Biochemist: The target is a STAS/SEC14 domain-containing protein from Cytophagales, or possibly one domain of it.

Target sequence: MLSSCHTKNLKVFKHTQTMKKLLDEHYVLVQLDEEYNIIEVIWRKFAMSRQYRQTIETAYQAIVEYNVTGWLSDMTHASVVAMEDQHWMKNVMIPKGIAAGIAKAAIVKSEDINSQKFVRSVESGMRSFSSGHFASIEEAREWLKKETVLN

Starting minibinder: MIVAEYDVGKYYAVLERSKDEDGETIYLLYFYERDPETGELTLIMRNIFYGVNLEKAKELVQIVLDAAQ

Co-folded model of the target and the binder:
């Protein structure tokens, strides 16, 4: 319950469609915005390879089950990703996500150069895929919600 | 060259200093799991650390070790 509701002639609680939590661990939060069909992967700490792969598989299953078209990855607190997992993400899971219907990806920027290099590597093979980089999760969410036909 | 080694029983890790194709310093972490019966080491993970000095690279290794345990 948000505490920002004040007096009005008509009490209209902004009922934010609560996001559906799919994975909530000390190292990551995966959640689904059912209204806009966005899957969010919000990194908190370093994840070992098994945990990293479980996270990405969870998000992928949601993409298929809920017809997700938007991917948000919050890299603000992201850490290094093992070399083998980077290759797996780039060559296996990203293609699977695109084939399953992901059309837009938003990345909330990390200041960590290792995370930046990983993201650049993954993006290098995506020619017909829309991606954006943002300073905040709020900006990333707004961009994913936009339906834009721009040149 | 090896610049640090970590033996925490179940895990063994080696930190090497190297250079990328542009001559910039990088660190390579080789992370092993030790078989409790035979003592045999199996490589289970590798990381590359860019843009860090040795002190920061060691901090990253400790993060990996803490997560493994």
């Amino acid at each position: 319950m948000l505490s920002s509701c004040h007096t009005k002639n008509l009490k209209v609680f902004k009922h934010t469609q609560t996001m559906k939590k799919l994975l909530d661990e000390h190292y990551v939060l995966v959640q689904l915005d059912e209204e806009y069909n966005i899957i969010e992967v919000i990194w908190r700490k370093f994840a070992m390879s098994r945990q990293y792969r479980q996270t990405i598989e969870t998000a992928y299953q949601a993409i298929v089950e809920y017809n997700v078209t938007g991917w948000l990855s919050d890299m603000t607190h992201a850490s290094v990703v093992a070399m083998e997992d980077q290759h797996w993400m780039k060559n296996v899971m990203i293609p699977k996500g695109i084939a399953a219907g992901i059309a837009k990806a938003a990345i909330v920027k990390s200041e960590d150069i290792n995370s930046q290099k990983f993201v650049r590597s993954v993006e290098s093979g995506m020619r017909s895929f829309s991606s954006g980089h943002f300073a905040s999760i709020e900006e990333a969410r707004e961009w994913l919600k936009k339906e834009t036909v721009l040149n | 060259m090896i610049v640090a080694e970590y033996d925490v029983g179940k895990y063994y890790a080696v930190l090497e200093r190297s250079k990328d194709e542009d001559g910039e310093t990088i660190y390579l972490l080789y992370f092993y799991e030790r078989d409790p019966e035979t003592g045999e080491l199996t490589l289970i993970m590798r990381n590359i650390f860019y843009g860090v000095n040795l002190e920061k690279a060691k901090e990253l290794v400790q993060i990996v070790l803490d997560a493994a345990q």

Structural biologist: All structures and binding effects here are computed, and would need confirming by experiment.

Biochemist: The binder's loop residue Tyr50 lies against the target's Lys117 and makes a backbone hydrogen bond to Asn114. Does Y50F increase predicted binding, decrease it or leave it unchanged?

Structural biologist: It is essentially unchanged. Phe50 keeps both interactions, so the hydroxyl appears dispensable. The starting design remains the parent, which is replaced only when a variant improves on it.

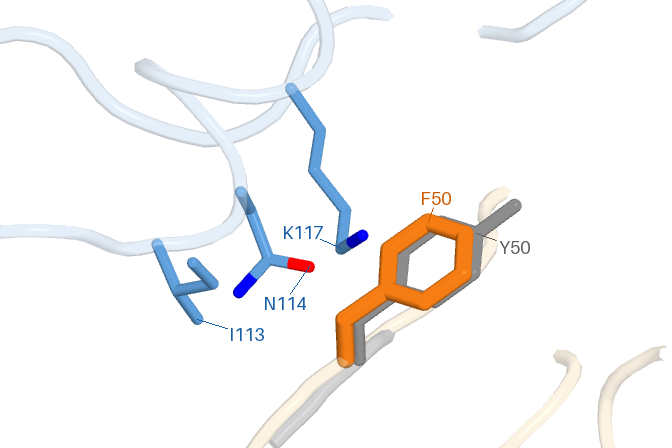
Y50F beside the target's Ile113, Asn114 and Lys117, with the old side chain gray, the new one orange and target residues blue. In every panel, a dashed line is a polar contact in that particular model; the text goes by what most predictions agree on, which may be fewer bonds.

Biochemist: Phe31, on the binder's third strand, only grazes the target's Met48. I need something at least as good as the parent. Is F31K predicted to clear that bar?

Structural biologist: No, it falls short, and the complex cannot be modelled reliably. Putting a charge in place of a hydrophobic ring may disturb the binder's own packing.

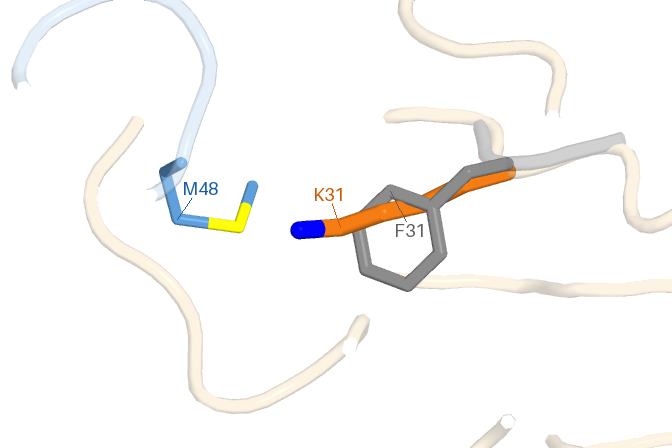
F31K overlaid on the parent's pose, with the target's Met48.

Biochemist: What happens to binding with F31W, which sets a larger ring near Met48?

Structural biologist: It is predicted to go down, again with an uncertain pose. Aromatic character alone is apparently not enough, and the site may be shaped for phenylalanine.

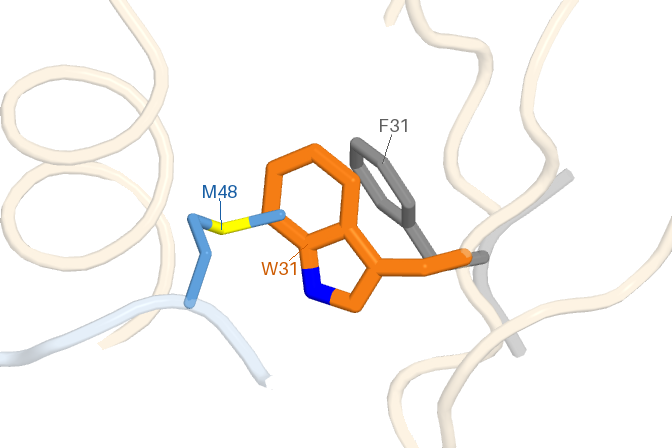
F31W with the target's Met48.

Biochemist: The binder's Thr42, on strand four, has no consistent contact with the target. Is T42E expected to bind more tightly than the parent?

Structural biologist: No, about as tightly, though the pose is doubtful. Position 42 may be too far from the target for the charge to matter. Thr42 stays.

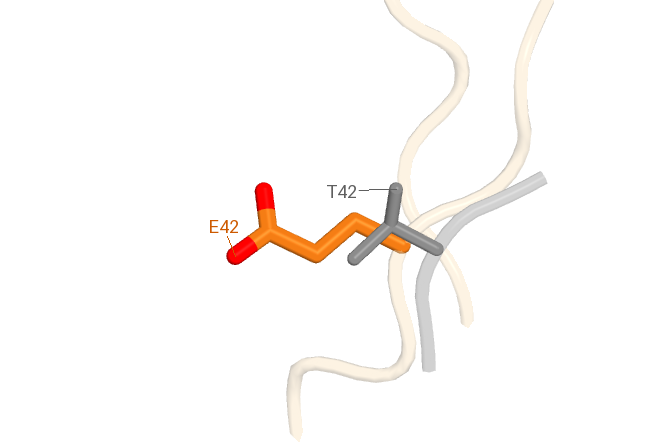
T42E, with no target residue near enough to be drawn.

Biochemist: On the same strand, Phe49 rests on the target's Val80. True or false: F49W boosts predicted affinity.

Structural biologist: False; it stays about level. Trp49 keeps Val80 and also reaches the target's Asn114. There seems to be room for a larger ring, but the added contact brings no clear benefit, so the parent stands.

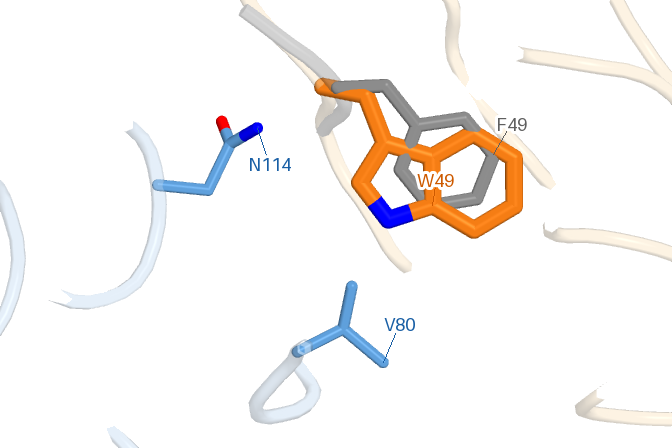
F49W with the target's Val80 and Asn114.

Biochemist: Ala68, in the binder's helix, sits against the target's Met48. How would you classify predicted binding for A68K?

Structural biologist: Decreased, with no trustworthy pose. A methyl group can nestle against methionine, whereas a long, charged lysine probably fits that greasy spot poorly.

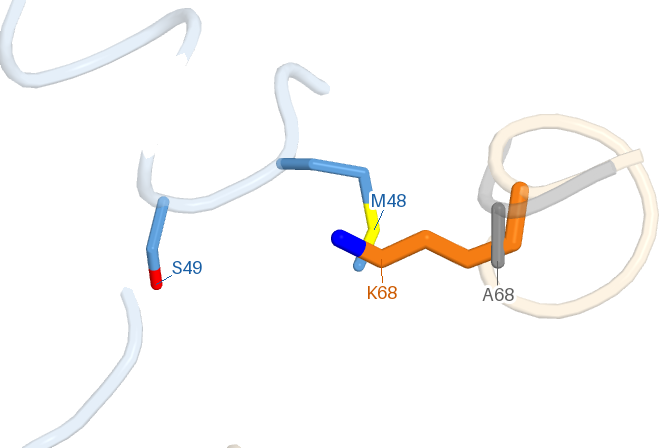
A68K overlaid on the parent's pose, with the target's Met48 and Ser49.

Biochemist: The binder's Arg46, on strand four, contacts the target's Met83 and Glu84. It pairs backbone to backbone with Met83, and makes a backbone hydrogen bond and a salt bridge with Glu84. Is R46K predicted to at least match the parent?

Structural biologist: No, it does worse, and its placement is uncertain. Lysine keeps the positive charge, so arginine's reach and its flat, hydrogen-bonding guanidinium group probably matter too.

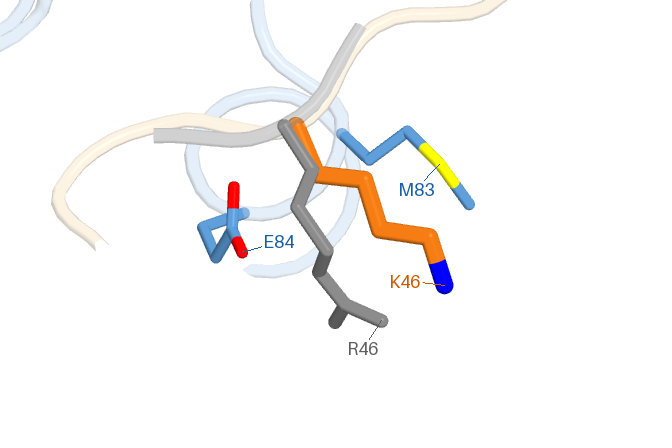
R46K with the target's Met83 and Glu84.

Biochemist: Ala67, in the binder's helix, touches the target's Phe46 and Met48. What does A67L do to binding?

Structural biologist: It likely lowers it, and no dependable pose emerges. Leucine suits those neighbours chemically, so size is the probable trouble: it may hold the helix away from the target.

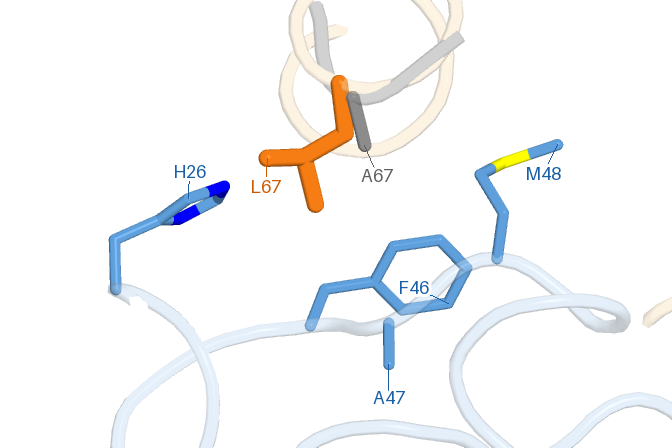
A67L overlaid on the parent's pose, with the target's His26, Phe46, Ala47 and Met48.

Biochemist: A turn earlier, Ile63 also leans on the target's Phe46. Does I63V give tighter predicted binding?

Structural biologist: No, much the same. Val63 still meets Phe46, suggesting that isoleucine's extra carbon contributes little. The parent keeps Ile63.

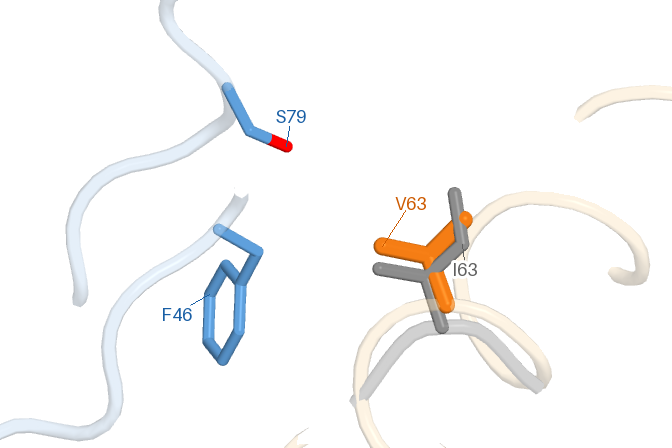
I63V with the target's Phe46 and Ser79.

Biochemist: Back to the binder's Arg46, the salt-bridge partner of Glu84. True or false: R46E raises computed affinity.

Structural biologist: False; it drops, and the binding mode is unclear. Glutamate cannot make that salt bridge and would probably repel the target's Glu84. Together with the lysine result, this points to a preference for arginine itself.

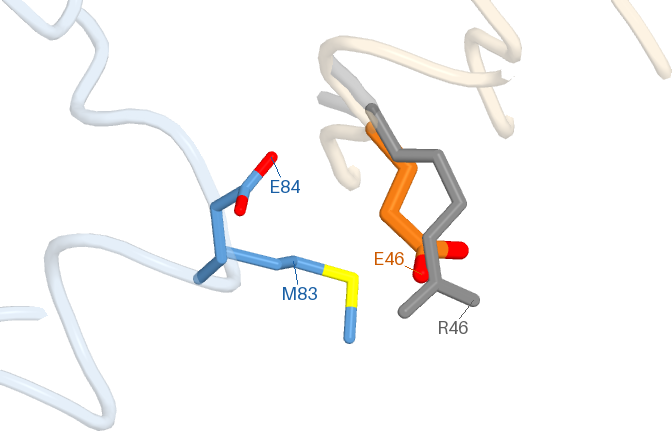
R46E with the target's Met83 and Glu84.

Biochemist: F49Y adds a hydroxyl to the binder ring that rests on the target's Val80. Is predicted binding increased, decreased or unchanged?

Structural biologist: Greatly increased, and this variant becomes the parent. Tyr49 still lies on Val80, and the binder's Asn47 now touches Val80 as well. The strand may settle better, but no hydrogen bond from the hydroxyl to the target appears, so the contacts don't fully explain the gain.

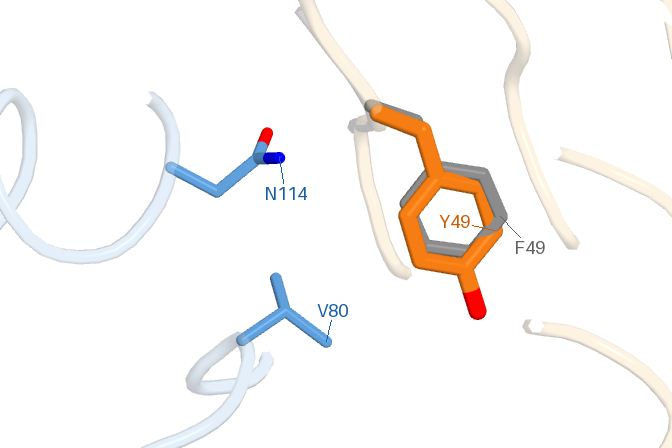
F49Y with the target's Val80 and Asn114.

Biochemist: Next door on the strand, Ile48 contacts the target's Met83. Is I48P expected to be at least as good as this parent?

Structural biologist: Yes, and it surpasses it, so Pro48 is carried forward with Tyr49. The proline touches both Met83 and Val80. Proline often disrupts strands, but here its ring may fix the backbone in a shape that suits this hydrophobic surface.

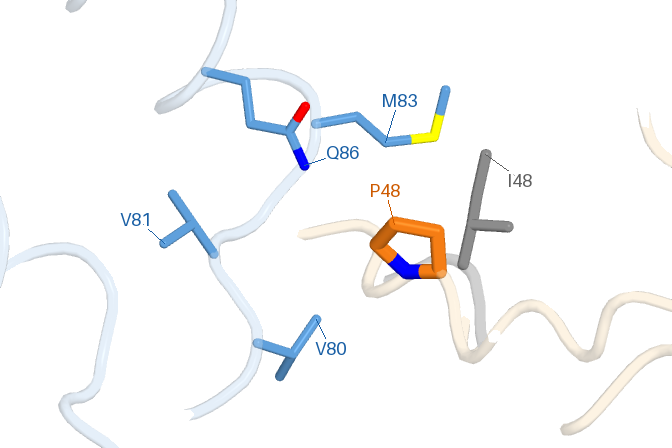
I48P with the target's Val80, Val81, Met83 and Gln86.

Biochemist: The binder's Asn47 now lies against the target's Val80. What happens to binding with N47A?

Structural biologist: It is predicted to fall sharply. Ala47 still touches Val80, and Tyr49 picks up Asn114. But the binder's Met45 loses the target's Met48, Arg46 loses its backbone hydrogen bond to Glu84, and Pro48 loses Val80. Position 47 seems to need enough bulk to keep the strand seated.

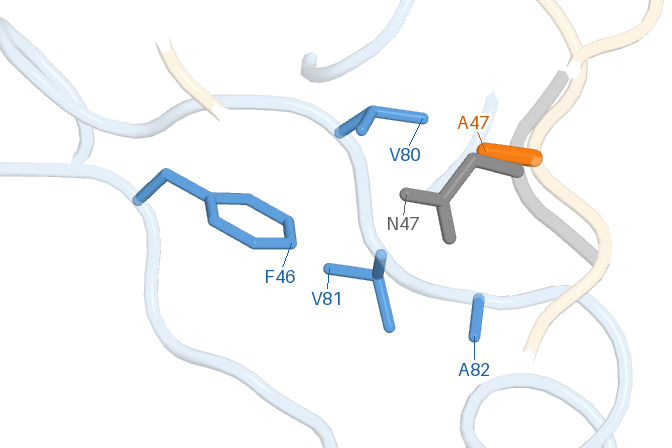
N47A with the target's Phe46, Val80, Val81 and Ala82.

Biochemist: In this parent, Tyr50 lies against the target's Asn114 and Lys117 and retains its backbone hydrogen bond to Asn114. Is Y50L modelled to bind more tightly?

Structural biologist: No, far less tightly, and without a reliable pose. Phenylalanine is tolerated in the starting design, so the flat aromatic ring is probably what counts, perhaps as a surface for the lysine side chain to lie along.

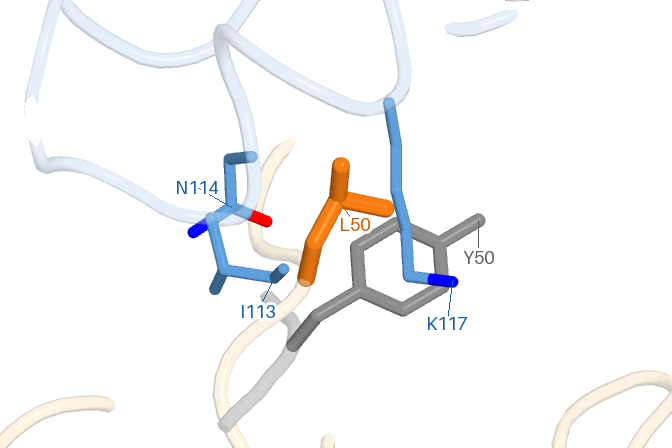
Y50L overlaid on the parent's pose, with the target's Ile113, Asn114 and Lys117.

Biochemist: Return to the binder's Asn47 and its contact with Val80. True or false: N47L boosts predicted affinity.

Structural biologist: True, it goes up, and Leu47 joins Pro48 and Tyr49 in the new parent. Leucine reaches the target's Phe46 and Ala82 as well as Val80. It probably fills a nonpolar hollow that asparagine suits less well and alanine leaves largely empty.

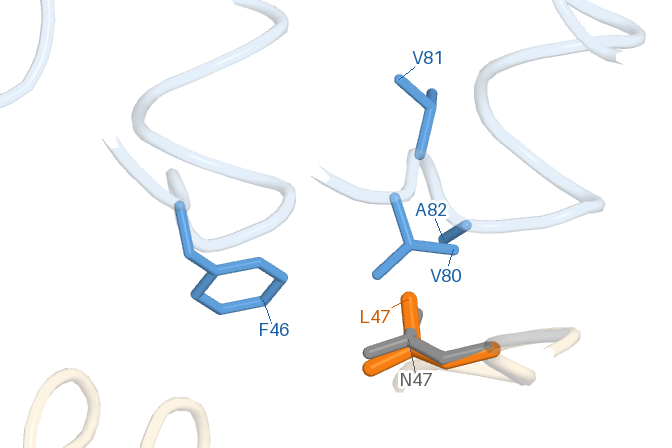
N47L with the target's Phe46, Val80, Val81 and Ala82.

Biochemist: The binder's Phe31 still just brushes the target's Met48. How do you classify predicted binding for F31L?

Structural biologist: Decreased. Leu31 brushes Met48 too, but the binder's Ile63 loses contact with the target's Phe46. Since lysine, tryptophan and leucine all fare worse, Phe31 may act as an internal support that positions the helix.

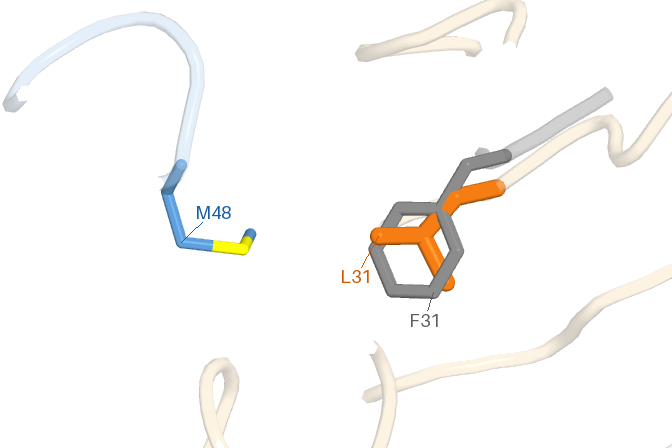
F31L with the target's Met48.

Biochemist: The binder's Pro48 sits on the target's Val80 and Met83. Is P48T predicted to hold its own against the parent?

Structural biologist: No, it falls short. Thr48 makes only glancing contact with Val80, Met83 and Asn114. Threonine is more polar and, like isoleucine, lacks the backbone constraint that may help proline fit snugly.

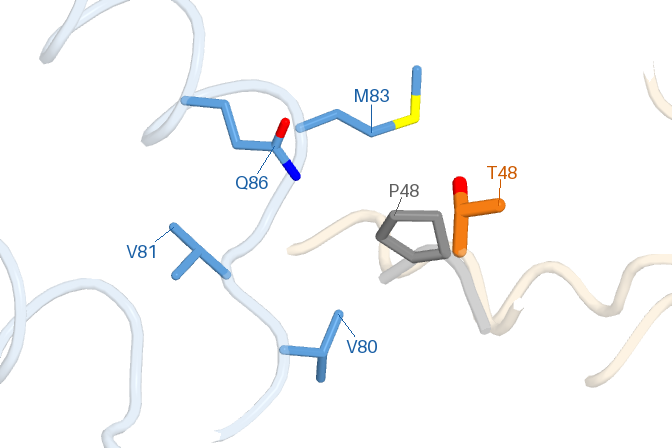
P48T with the target's Val80, Val81, Met83 and Gln86.

Biochemist: Which design is best overall?

Structural biologist: The one carrying N47L/I48P/F49Y. It has a confidently modelled interface and is predicted to bind far better than the starting design.

Final sequence: MIVAEYDVGKYYAVLERSKDEDGETIYLLYFYERDPETGELTLIMRLPYYGVNLEKAKELVQIVLDAAQ

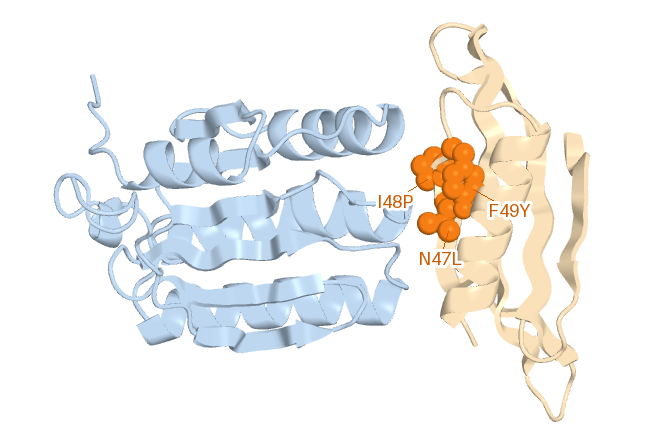
The whole final complex, with the target pale blue, the binder pale orange and the side chains that differ from the start as orange spheres.

Biochemist: So what does this target want from a binder?

Structural biologist: The predictions favor hydrophobic packing on the target's Phe46, Met48, Val80, Ala82 and Met83, much of it from the binder's fourth strand. That means leucine at 47, proline at 48 and tyrosine at 49, alongside Met45, whose contacts are extensive but whose alternatives are untested. Arginine at 46 anchors the strand to Met83 and Glu84, and an aromatic ring at 50 covers Ile113, Asn114 and Lys117.

In the binder's helix, they favor isoleucine or valine at 63 against Phe46, which Val64 also touches, and small alanines at 67 and 68 against Met48. Phenylalanine is preferred at 31, although it hardly meets the target.

They argue against leucine at 67, lysine at 68, lysine or glutamate at 46 and threonine at 48, and most strongly against shrinking position 47 to alanine or trading the ring at 50 for leucine.